# Antibody variants against Desulfoluna hemerythrin

The target is hemerythrin from Desulfoluna: MTEPLVWTEAISVNIPEIDEQHQALFAIINDIIKVHEEQGGPGEILMRIGQLMDYSDRHFLTEEKLMIRHKFPRFVEHNKAHMAYMEQVDLFISDYKTNKQGLIHDMLEFLTHWWREHVSRSDPAYARHIHSD

The starting antibody Fv: VH: EVQLQESGPSLVKPSQTLSLTCSVTGDSLAVRAVSWIRKFPGNKLEYMGYIGYLGDTYYHPSLKSRISITRDTSKNQHYLQLSSVTTEDTATYYCANRSGDYWGEGTLVTVSA VL: DIVLTQSPATLSVTPGDSVSLSCRASQSVFNVLHWYQQKSHESPRLLIKYNKLLASGIPSRFSGSGSGTDFTLSINSVETEDFGMYFCQQAFGLPLTFGGGTKLEIK

A model of the two together, with the target as the first chain:
Amino acid sequence: MTEPLVWTEAISVNIPEIDEQHQALFAIINDIIKVHEEQGGPGEILMRIGQLMDYSDRHFLTEEKLMIRHKFPRFVEHNKAHMAYMEQVDLFISDYKTNKQGLIHDMLEFLTHWWREHVSRSDPAYARHIHSD
Amino acid sequence: EVQLQESGPSLVKPSQTLSLTCSVTGDSLAVRAVSWIRKFPGNKLEYMGYIGYLGDTYYHPSLKSRISITRDTSKNQHYLQLSSVTTEDTATYYCANRSGDYWGEGTLVTVSA
Amino acid sequence: DIVLTQSPATLSVTPGDSVSLSCRASQSVFNVLHWYQQKSHESPRLLIKYNKLLASGIPSRFSGSGSGTDFTLSINSVETEDFGMYFCQQAFGLPLTFGGGTKLEIK
């Protein structure tokens, strides 16, 4: 039901490490979609969400170091968006553990929407700043 | 490289409030959500609670009336307060990041008259 | 609270032996079970997440098996640096809980 994420050159930020990490994040989320469609159990879903959280944290650290190094003026706003994402995923994990399995669809819709927006709208702002620097 | 370090008094009297600080240094951006764990004599571990990415807290139900976890993001410090301590609160106290990849060295707190 | 019972309490082995440490949960935690090692005077060290995923820097001689209520940490060919305490921790139910630990010691 949830459409997979697709990375194309249209959403490249022209920073190779970031583009690679975006592609890896898309692959992790797409694997969660696939496991859910194949009726994977709660343990298989929770493990993969945990891997997503770990990779997200690593990716956000990479972005934030770049933003600080280049003195991106909207770093605080971008950092808050990262933390809000992490907190929202934590809330989904907590609700999913209490057997609210209808939430898996909502979580997958949140993940795909958030990452499309983050990659296509939020990240280009700091990337343009870095390239003009 | 991330380092977490607990600090505070090593001796606290019964009925007082135990106050500990967790300082995060190095790649401090890697640690924004912090858990507090304690290890009792006899090697029993207890998860006390955490402060999340946006400052929301969770507390172990048995501690809920006595515990407060807070932070100051400008100082990269997190704080534990445990009120009305007894000798049964004698333990080594740790702070750790949410995923459990980074732990402080731990600090022994003895509660004794 | 979900109770985790670890057995044996102490396991004495010679380096090179392969060992299995047990963790039993009072109710199902699916695979949301983590393993920690703690050596004397050190902080806990995360070994395995979700019963299957090795933490960063952890050698492949460590592995997890089981699910639901019965879990096993296996160490193939124990090395001298492996002696110490091992704790399981469940992260499915609140409050989060740890097992009582297994001491792995040299025979």

All structures and changes in binding described here are computed predictions, not measurements.

## CDR-H1, CDR-L2 and neighbouring loops

Swap H:L29Y, L:Y50T and L:L53D into the starting design, the first reference, and the binder ends up far weaker in prediction. (H: and L: mark the heavy and light chains, each numbered sequentially; target residues have no prefix.) In the reference, H:L29 rests against L61 and E64, L:Y50 covers L46, M47 and G50, and L:L53 meets M47 and Q51. The variant cannot be placed reliably, so its contacts are unknown, though threonine and aspartate would offer less nonpolar surface around M47.

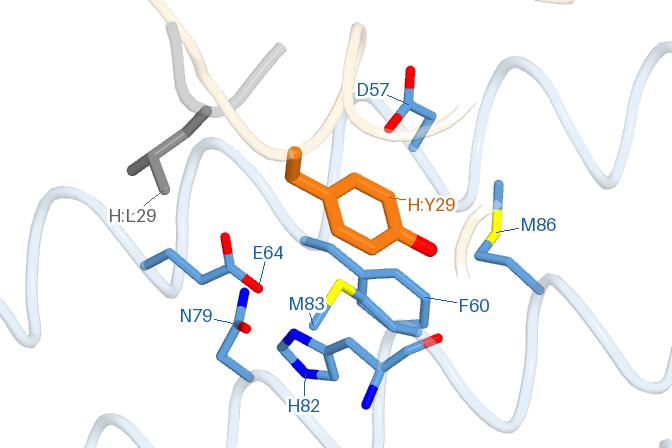
H:L29Y laid onto the reference pose near F60, E64 and M83, with the old side chain gray, the new one orange and target residues blue. In every panel, a dashed line is a polar contact in that particular model; the discussion ignores those that don't recur across predictions.

Our model estimates that L:N31V with L:L53Y greatly diminishes binding. L:N31, in CDR-L1, hydrogen-bonds to the G43 backbone, which a valine side chain cannot do, and tyrosine adds bulk beside M47 and Q51. With no dependable pose, neither swap can be singled out.

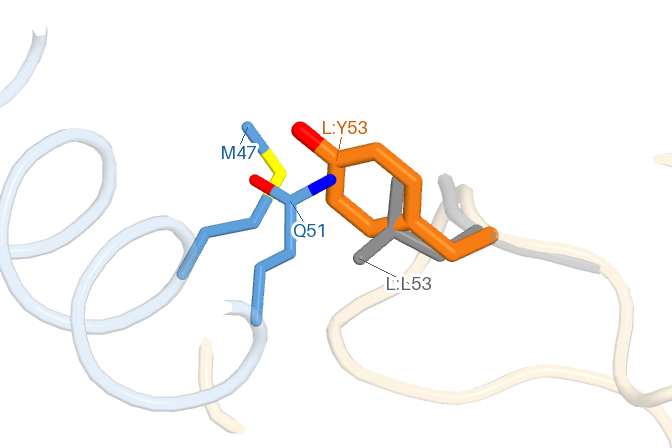
L:L53Y laid onto the reference pose, with M47 and Q51.

Introduced into the reference, H:L29I and H:L54F produce a large predicted loss in binding. The original leucines touch L61 and E64 and, from CDR-H2, M83, A84 and E87. Both replacements remain hydrophobic, which suggests that shape matters, but the variant's placement is too uncertain to tell.

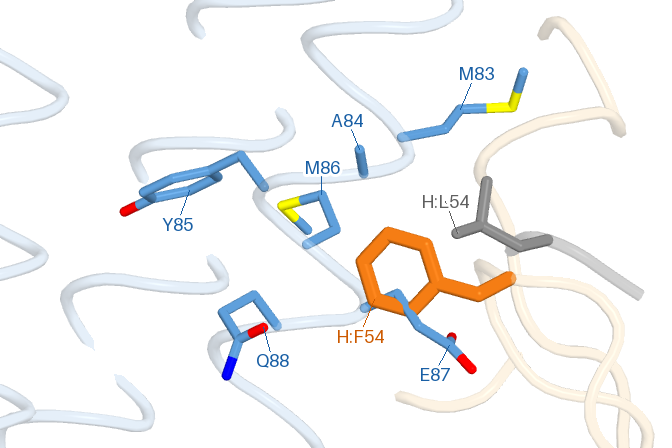
H:L54F laid onto the reference pose, with M83, A84 and E87.

In the variant combining H:A33W, L:V29D and L:N31V, the modelled interaction is strengthened, and this becomes the reference. H:W33 reaches D90, where alanine made no lasting contact. Position L:29 stays clear of the target, and L:V31 gives up the bond to G43, which is evidently dispensable here. Elsewhere H:R32 gains a hydrogen bond to the D57 backbone, H:R98 meets M53 and L:F30 meets L46, while L:L53 leaves M47 and both L:A91 and L:F92 leave K97. The tryptophan's reach is a plausible cause, but it is never tested alone.

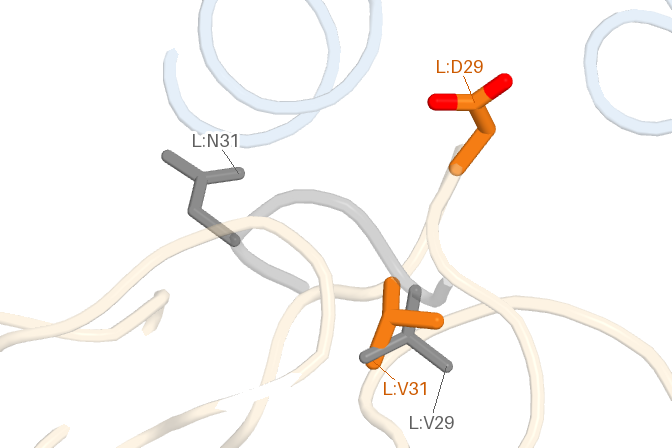
L:N31V and L:V29D, with the old binder laid onto the new pose and no target residue close enough to draw.

The variant carrying H:A30Y, H:R32V and H:Y53V is predicted to be a far worse binder than the reference. H:A30 sits against L61, H:R32 forms salt bridges with D57 and E64, and H:Y53 lies over M83 and M86. No trustworthy pose emerges, but valine can neither pair with acids nor cover methionines as a ring does, and tyrosine may crowd L61.

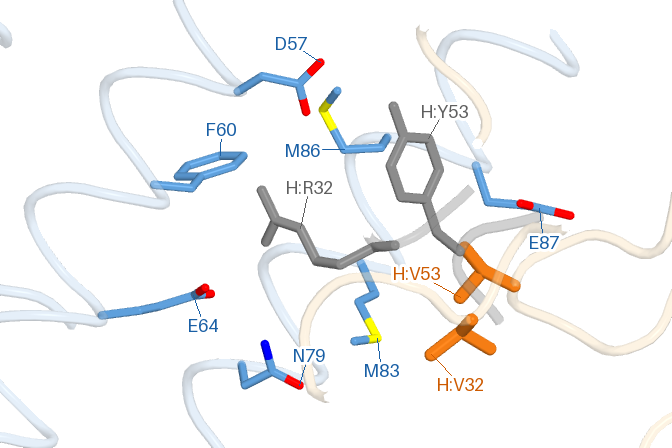
H:Y53V and H:R32V, with D57, E64, M83 and M86.

## CDR-L3 and CDR-H2

The L:G93I variant, set against the reference, is a stronger predicted binder and takes its place. Glycine in CDR-L3 only grazes K97, whereas isoleucine settles against it, probably using the hydrocarbon stretch of the lysine as a nonpolar surface. L:V32 shifts from L46 to G43, and H:L29 loses E64. Since the swap is made alone, the gain belongs to it.

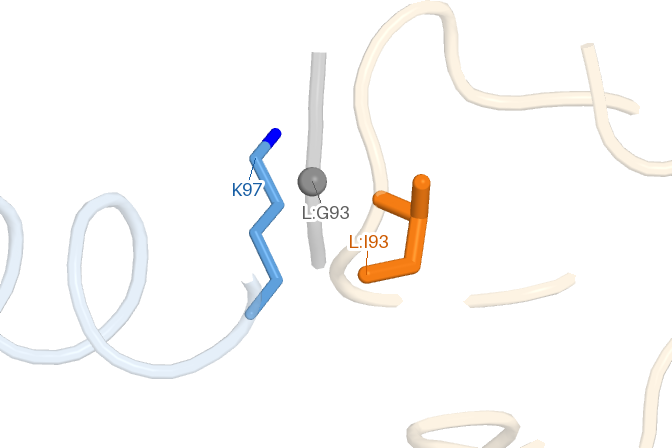
L:G93I beside K97.

Swap in H:L54F, this time alone, and the binder ends up weaker in the model. Leucine touches both M83 and E87; phenylalanine keeps only E87, and L:V32 also loses G43. The flat ring seems to fit the methionine less well, which may have contributed to the earlier loss alongside H:L29I.

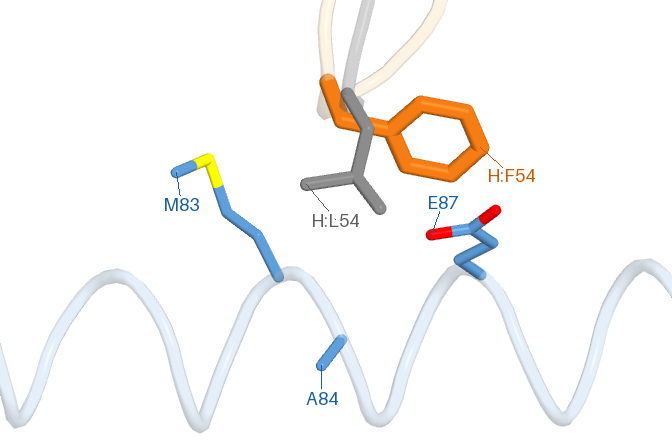
H:L54F, with M83, A84 and E87.

Our model estimates that L:F92L leaves binding about the same, so the reference keeps phenylalanine. Leucine meets the same L46, G50 and I93, suggesting that this patch needs hydrophobic bulk but not necessarily a ring. Nearby, L:V32 and L:I93 gain L46 and the L:L94 backbone bonds to K97, while L:F30 loses L46 and L:V32 loses G43.

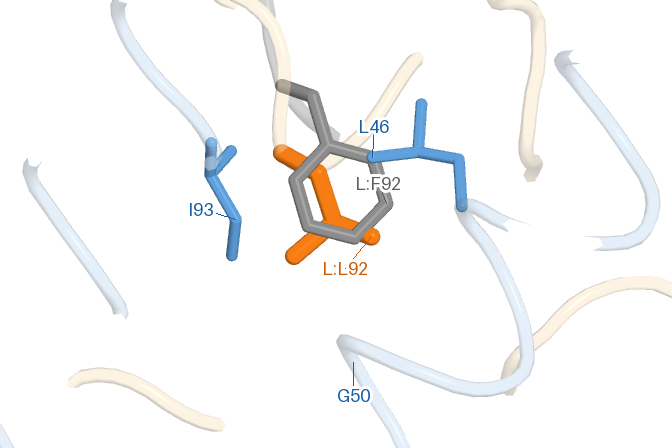
L:F92L against L46, G50 and I93.

Introduced together, H:D56W, L:K49F and L:L94F produce a large loss in computed binding. Tryptophan removes a negative charge close to E87 and reaches L91, which looks favorable. However, framework residue L:K49 loses its salt bridge to D54, which phenylalanine merely brushes. Position L:94 skims K97 with either side chain. The lost charge pair is the most visible cost, though it is not isolated.

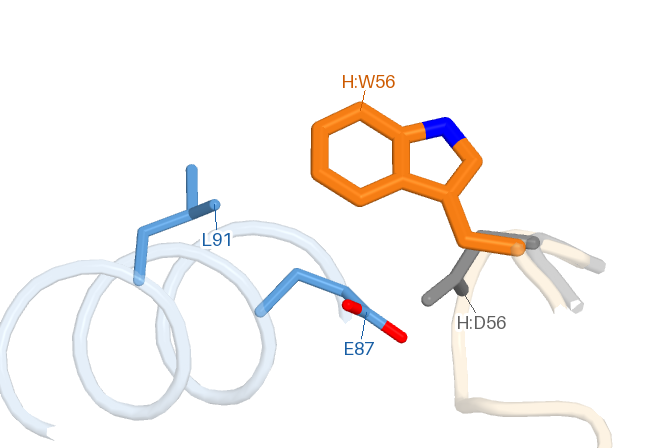
H:D56W, with E87 and L91.

## Charged and aromatic contacts across the site

In the variant with H:D27E and L:L53R, the predicted interaction is weakened. Glutamate keeps the CDR-H1 salt bridge to K65 and adds close contact with it, while arginine touches Q51 as leucine did. These contacts do not explain the decline.

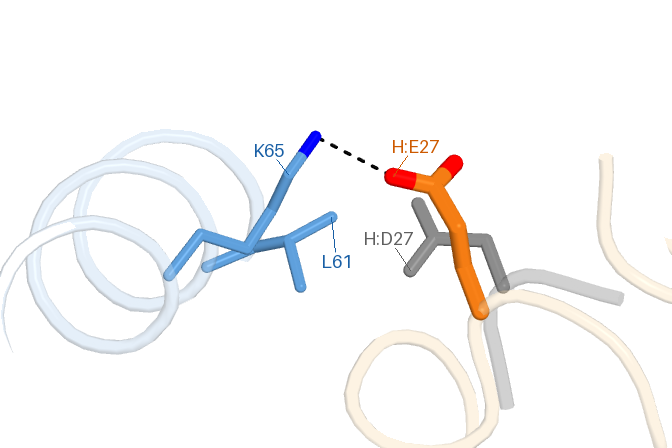
H:D27E, with L61 and K65.

The variant carrying H:D27T, L:F30Y and L:F92W is expected to be a far worse binder than the reference. Threonine forfeits the K65 salt bridge and only grazes L61. L:Y30 keeps P42, L46 and Y96 but loses K97, and L:W92 keeps G50 and I93 but loses L46. L:V32 also leaves G43 and M47, although L:K49 gains contact with D54. The larger rings apparently fit less well, but their effect cannot be separated from that of the missing charge.

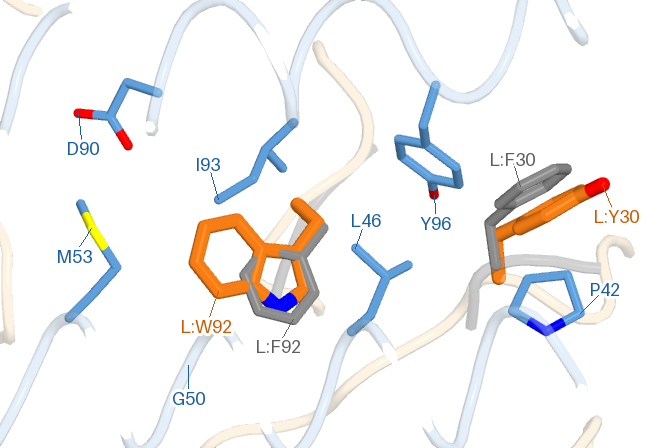
L:F30Y and L:F92W, with P42, L46, G50, I93 and Y96.

The variant with H:G52K and H:D101A, set against the reference, is a stronger predicted binder, and both swaps are carried forward. Where glycine had no stable contact, H:K52 extends from CDR-H2 to form salt bridges with E87 and D90, acids about a helical turn apart. H:Y53 gains hydrogen bonds to D57 and, through backbone, E87, while H:R32 loses its D57 salt bridge and L:F92 leaves G50. Position H:101 stays off the target. The lysine is the likelier contributor, though removing an aspartate may also suit this acidic surface.

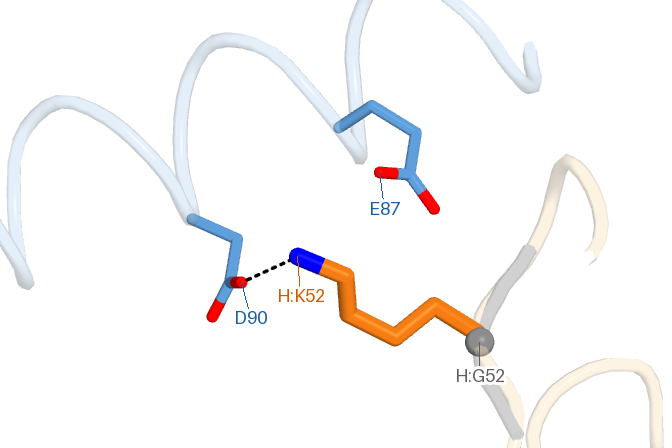
H:G52K with E87 and D90.

Swap in H:D27L, L:Y50R and L:N51F and the binder ends up far weaker in prediction. Leucine cannot pair with K65. In the reference, L:Y50 lies along M47, G50, Q51 and D54, hydrogen-bonding to D54 and the G50 backbone, while L:N51 hardly reaches M47. Arginine might pair with D54 but would probably not reproduce the ring's fit. No reliable pose is available to check this.

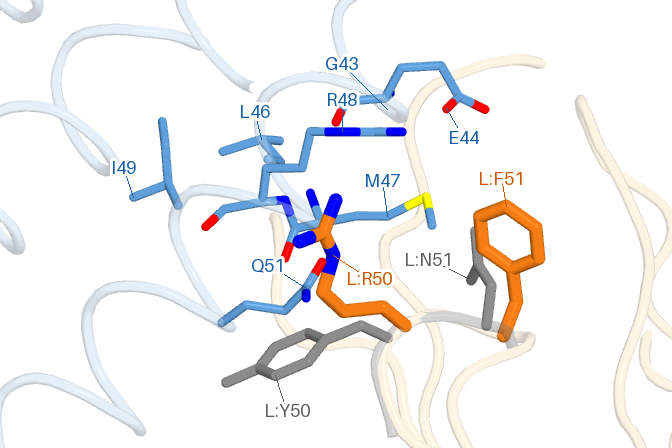
L:Y50R and L:N51F laid onto the reference pose, with E44, M47, R48 and Q51.

Our model estimates that L:F30L, L:Y50S and L:F92M together sharply diminish binding. The swaps remove the rings covering P42, L46, Y96 and K97 (L:F30), the stretch from M47 to D54 (L:Y50), and L46 and I93 (L:F92). The new contacts cannot be determined. Because L:92 tolerated leucine, the other two positions are the stronger suspects.

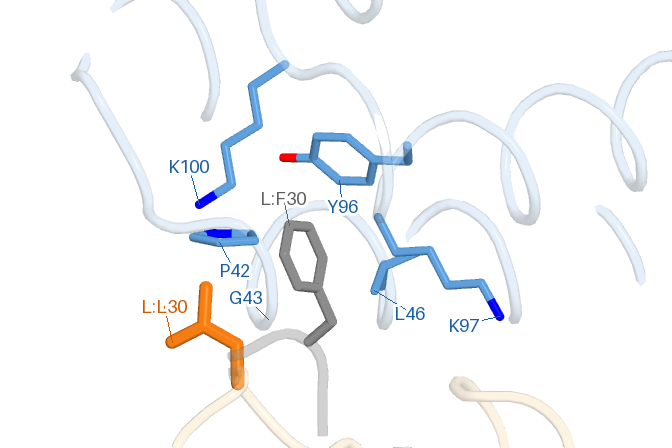
L:F30L laid onto the reference pose, with P42, L46, Y96 and K97.

## CDR-H3 and the acids D54 and D57

Introduced into the reference, H:R98Y, L:Y50Q and L:L94H produce a large predicted loss in binding. H:R98 bridges to D54 and D57, rests on M53 and bonds to its backbone; tyrosine only brushes D90. L:Q50 retains just G50, and position L:94 still skims K97. H:K52 also loses its E87 salt bridge and H:Y53 leaves D57. New contacts from H:R32 to D57, H:Y53 to N79 and L:V32 to L46 evidently do not compensate.

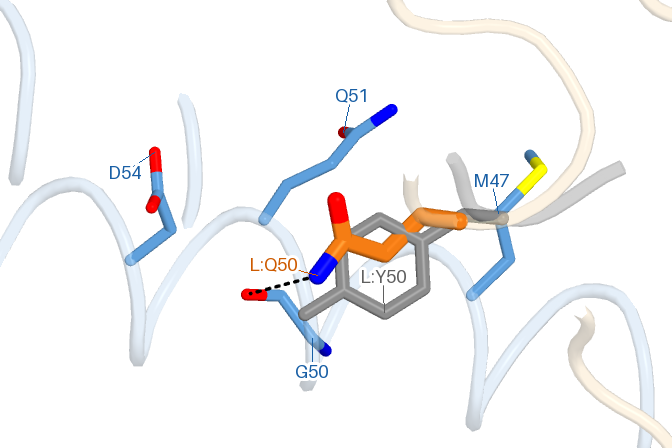
L:Y50Q, with M47, G50, Q51 and D54.

In the H:R98F variant, the modelled interaction is weakened. Phenylalanine finds no lasting contact, so the arginine's links to M53, D54 and D57 disappear. The heavy chain adjusts much as it did with tyrosine, and H:L29 gains L61. This lone swap supports a need for positive charge here, and its smaller penalty suggests that the light-chain swaps added to the previous loss.

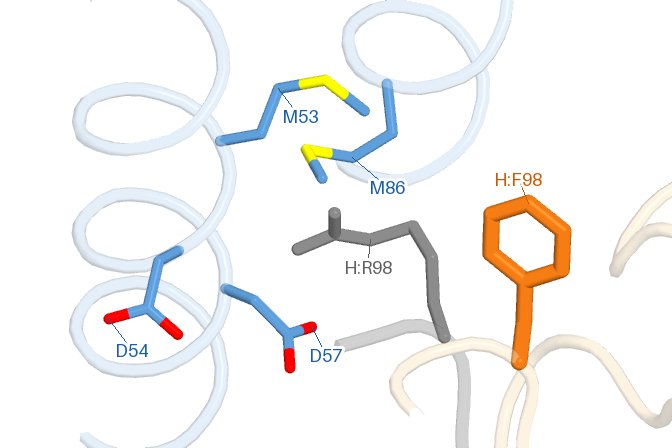
H:R98F, with M53, D54, D57 and M86.

## What the target asks of a binder

The best design carries H:A33W, H:G52K, H:D101A, L:V29D, L:N31V and L:G93I. It has a confidently modelled interface and is predicted to bind far better than the start.

Its sequence: VH: EVQLQESGPSLVKPSQTLSLTCSVTGDSLAVRWVSWIRKFPGNKLEYMGYIKYLGDTYYHPSLKSRISITRDTSKNQHYLQLSSVTTEDTATYYCANRSGAYWGEGTLVTVSA VL: DIVLTQSPATLSVTPGDSVSLSCRASQSDFVVLHWYQQKSHESPRLLIKYNKLLASGIPSRFSGSGSGTDFTLSINSVETEDFGMYFCQQAFILPLTFGGGTKLEIK

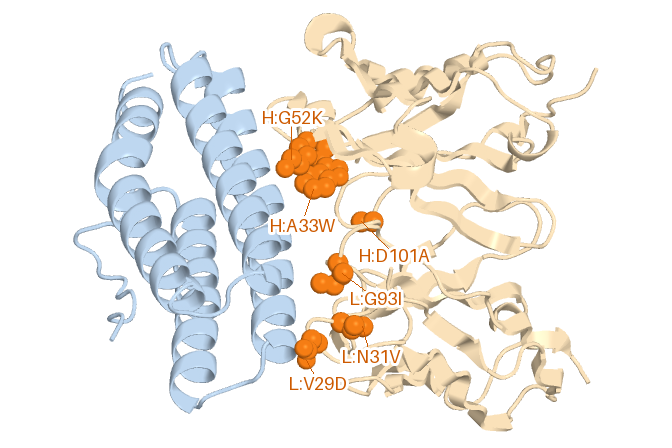
The whole final complex, with the target pale blue, the binder pale orange and side chains that differ from the start as orange spheres.

The predictions favor positive side chains facing the acids of this helical surface: H:R98 at D54 and D57, H:K52 at E87 and D90, L:K49 at D54 and H:R32 at E64. The basic K65 is met by H:D27.

Around these charges, they favor closely fitted nonpolar groups: L:F30 over P42, L46 and Y96, phenylalanine or leucine at L:92 against L46 and I93, L:I93 on K97, and H:L54 on M83. Tyrosines at L:50 and H:53 combine methionine contact with hydrogen bonds to acids, and H:W33 reaches D90.

The predictions disfavor aromatics at H:98 and phenylalanine at H:54. Every variant that replaces L:Y50 or H:D27 also fares worse, though always alongside other swaps. Across these variants, the gains accompany longer side chains at positions that previously made little or no contact, while replacing established contacts usually costs predicted binding.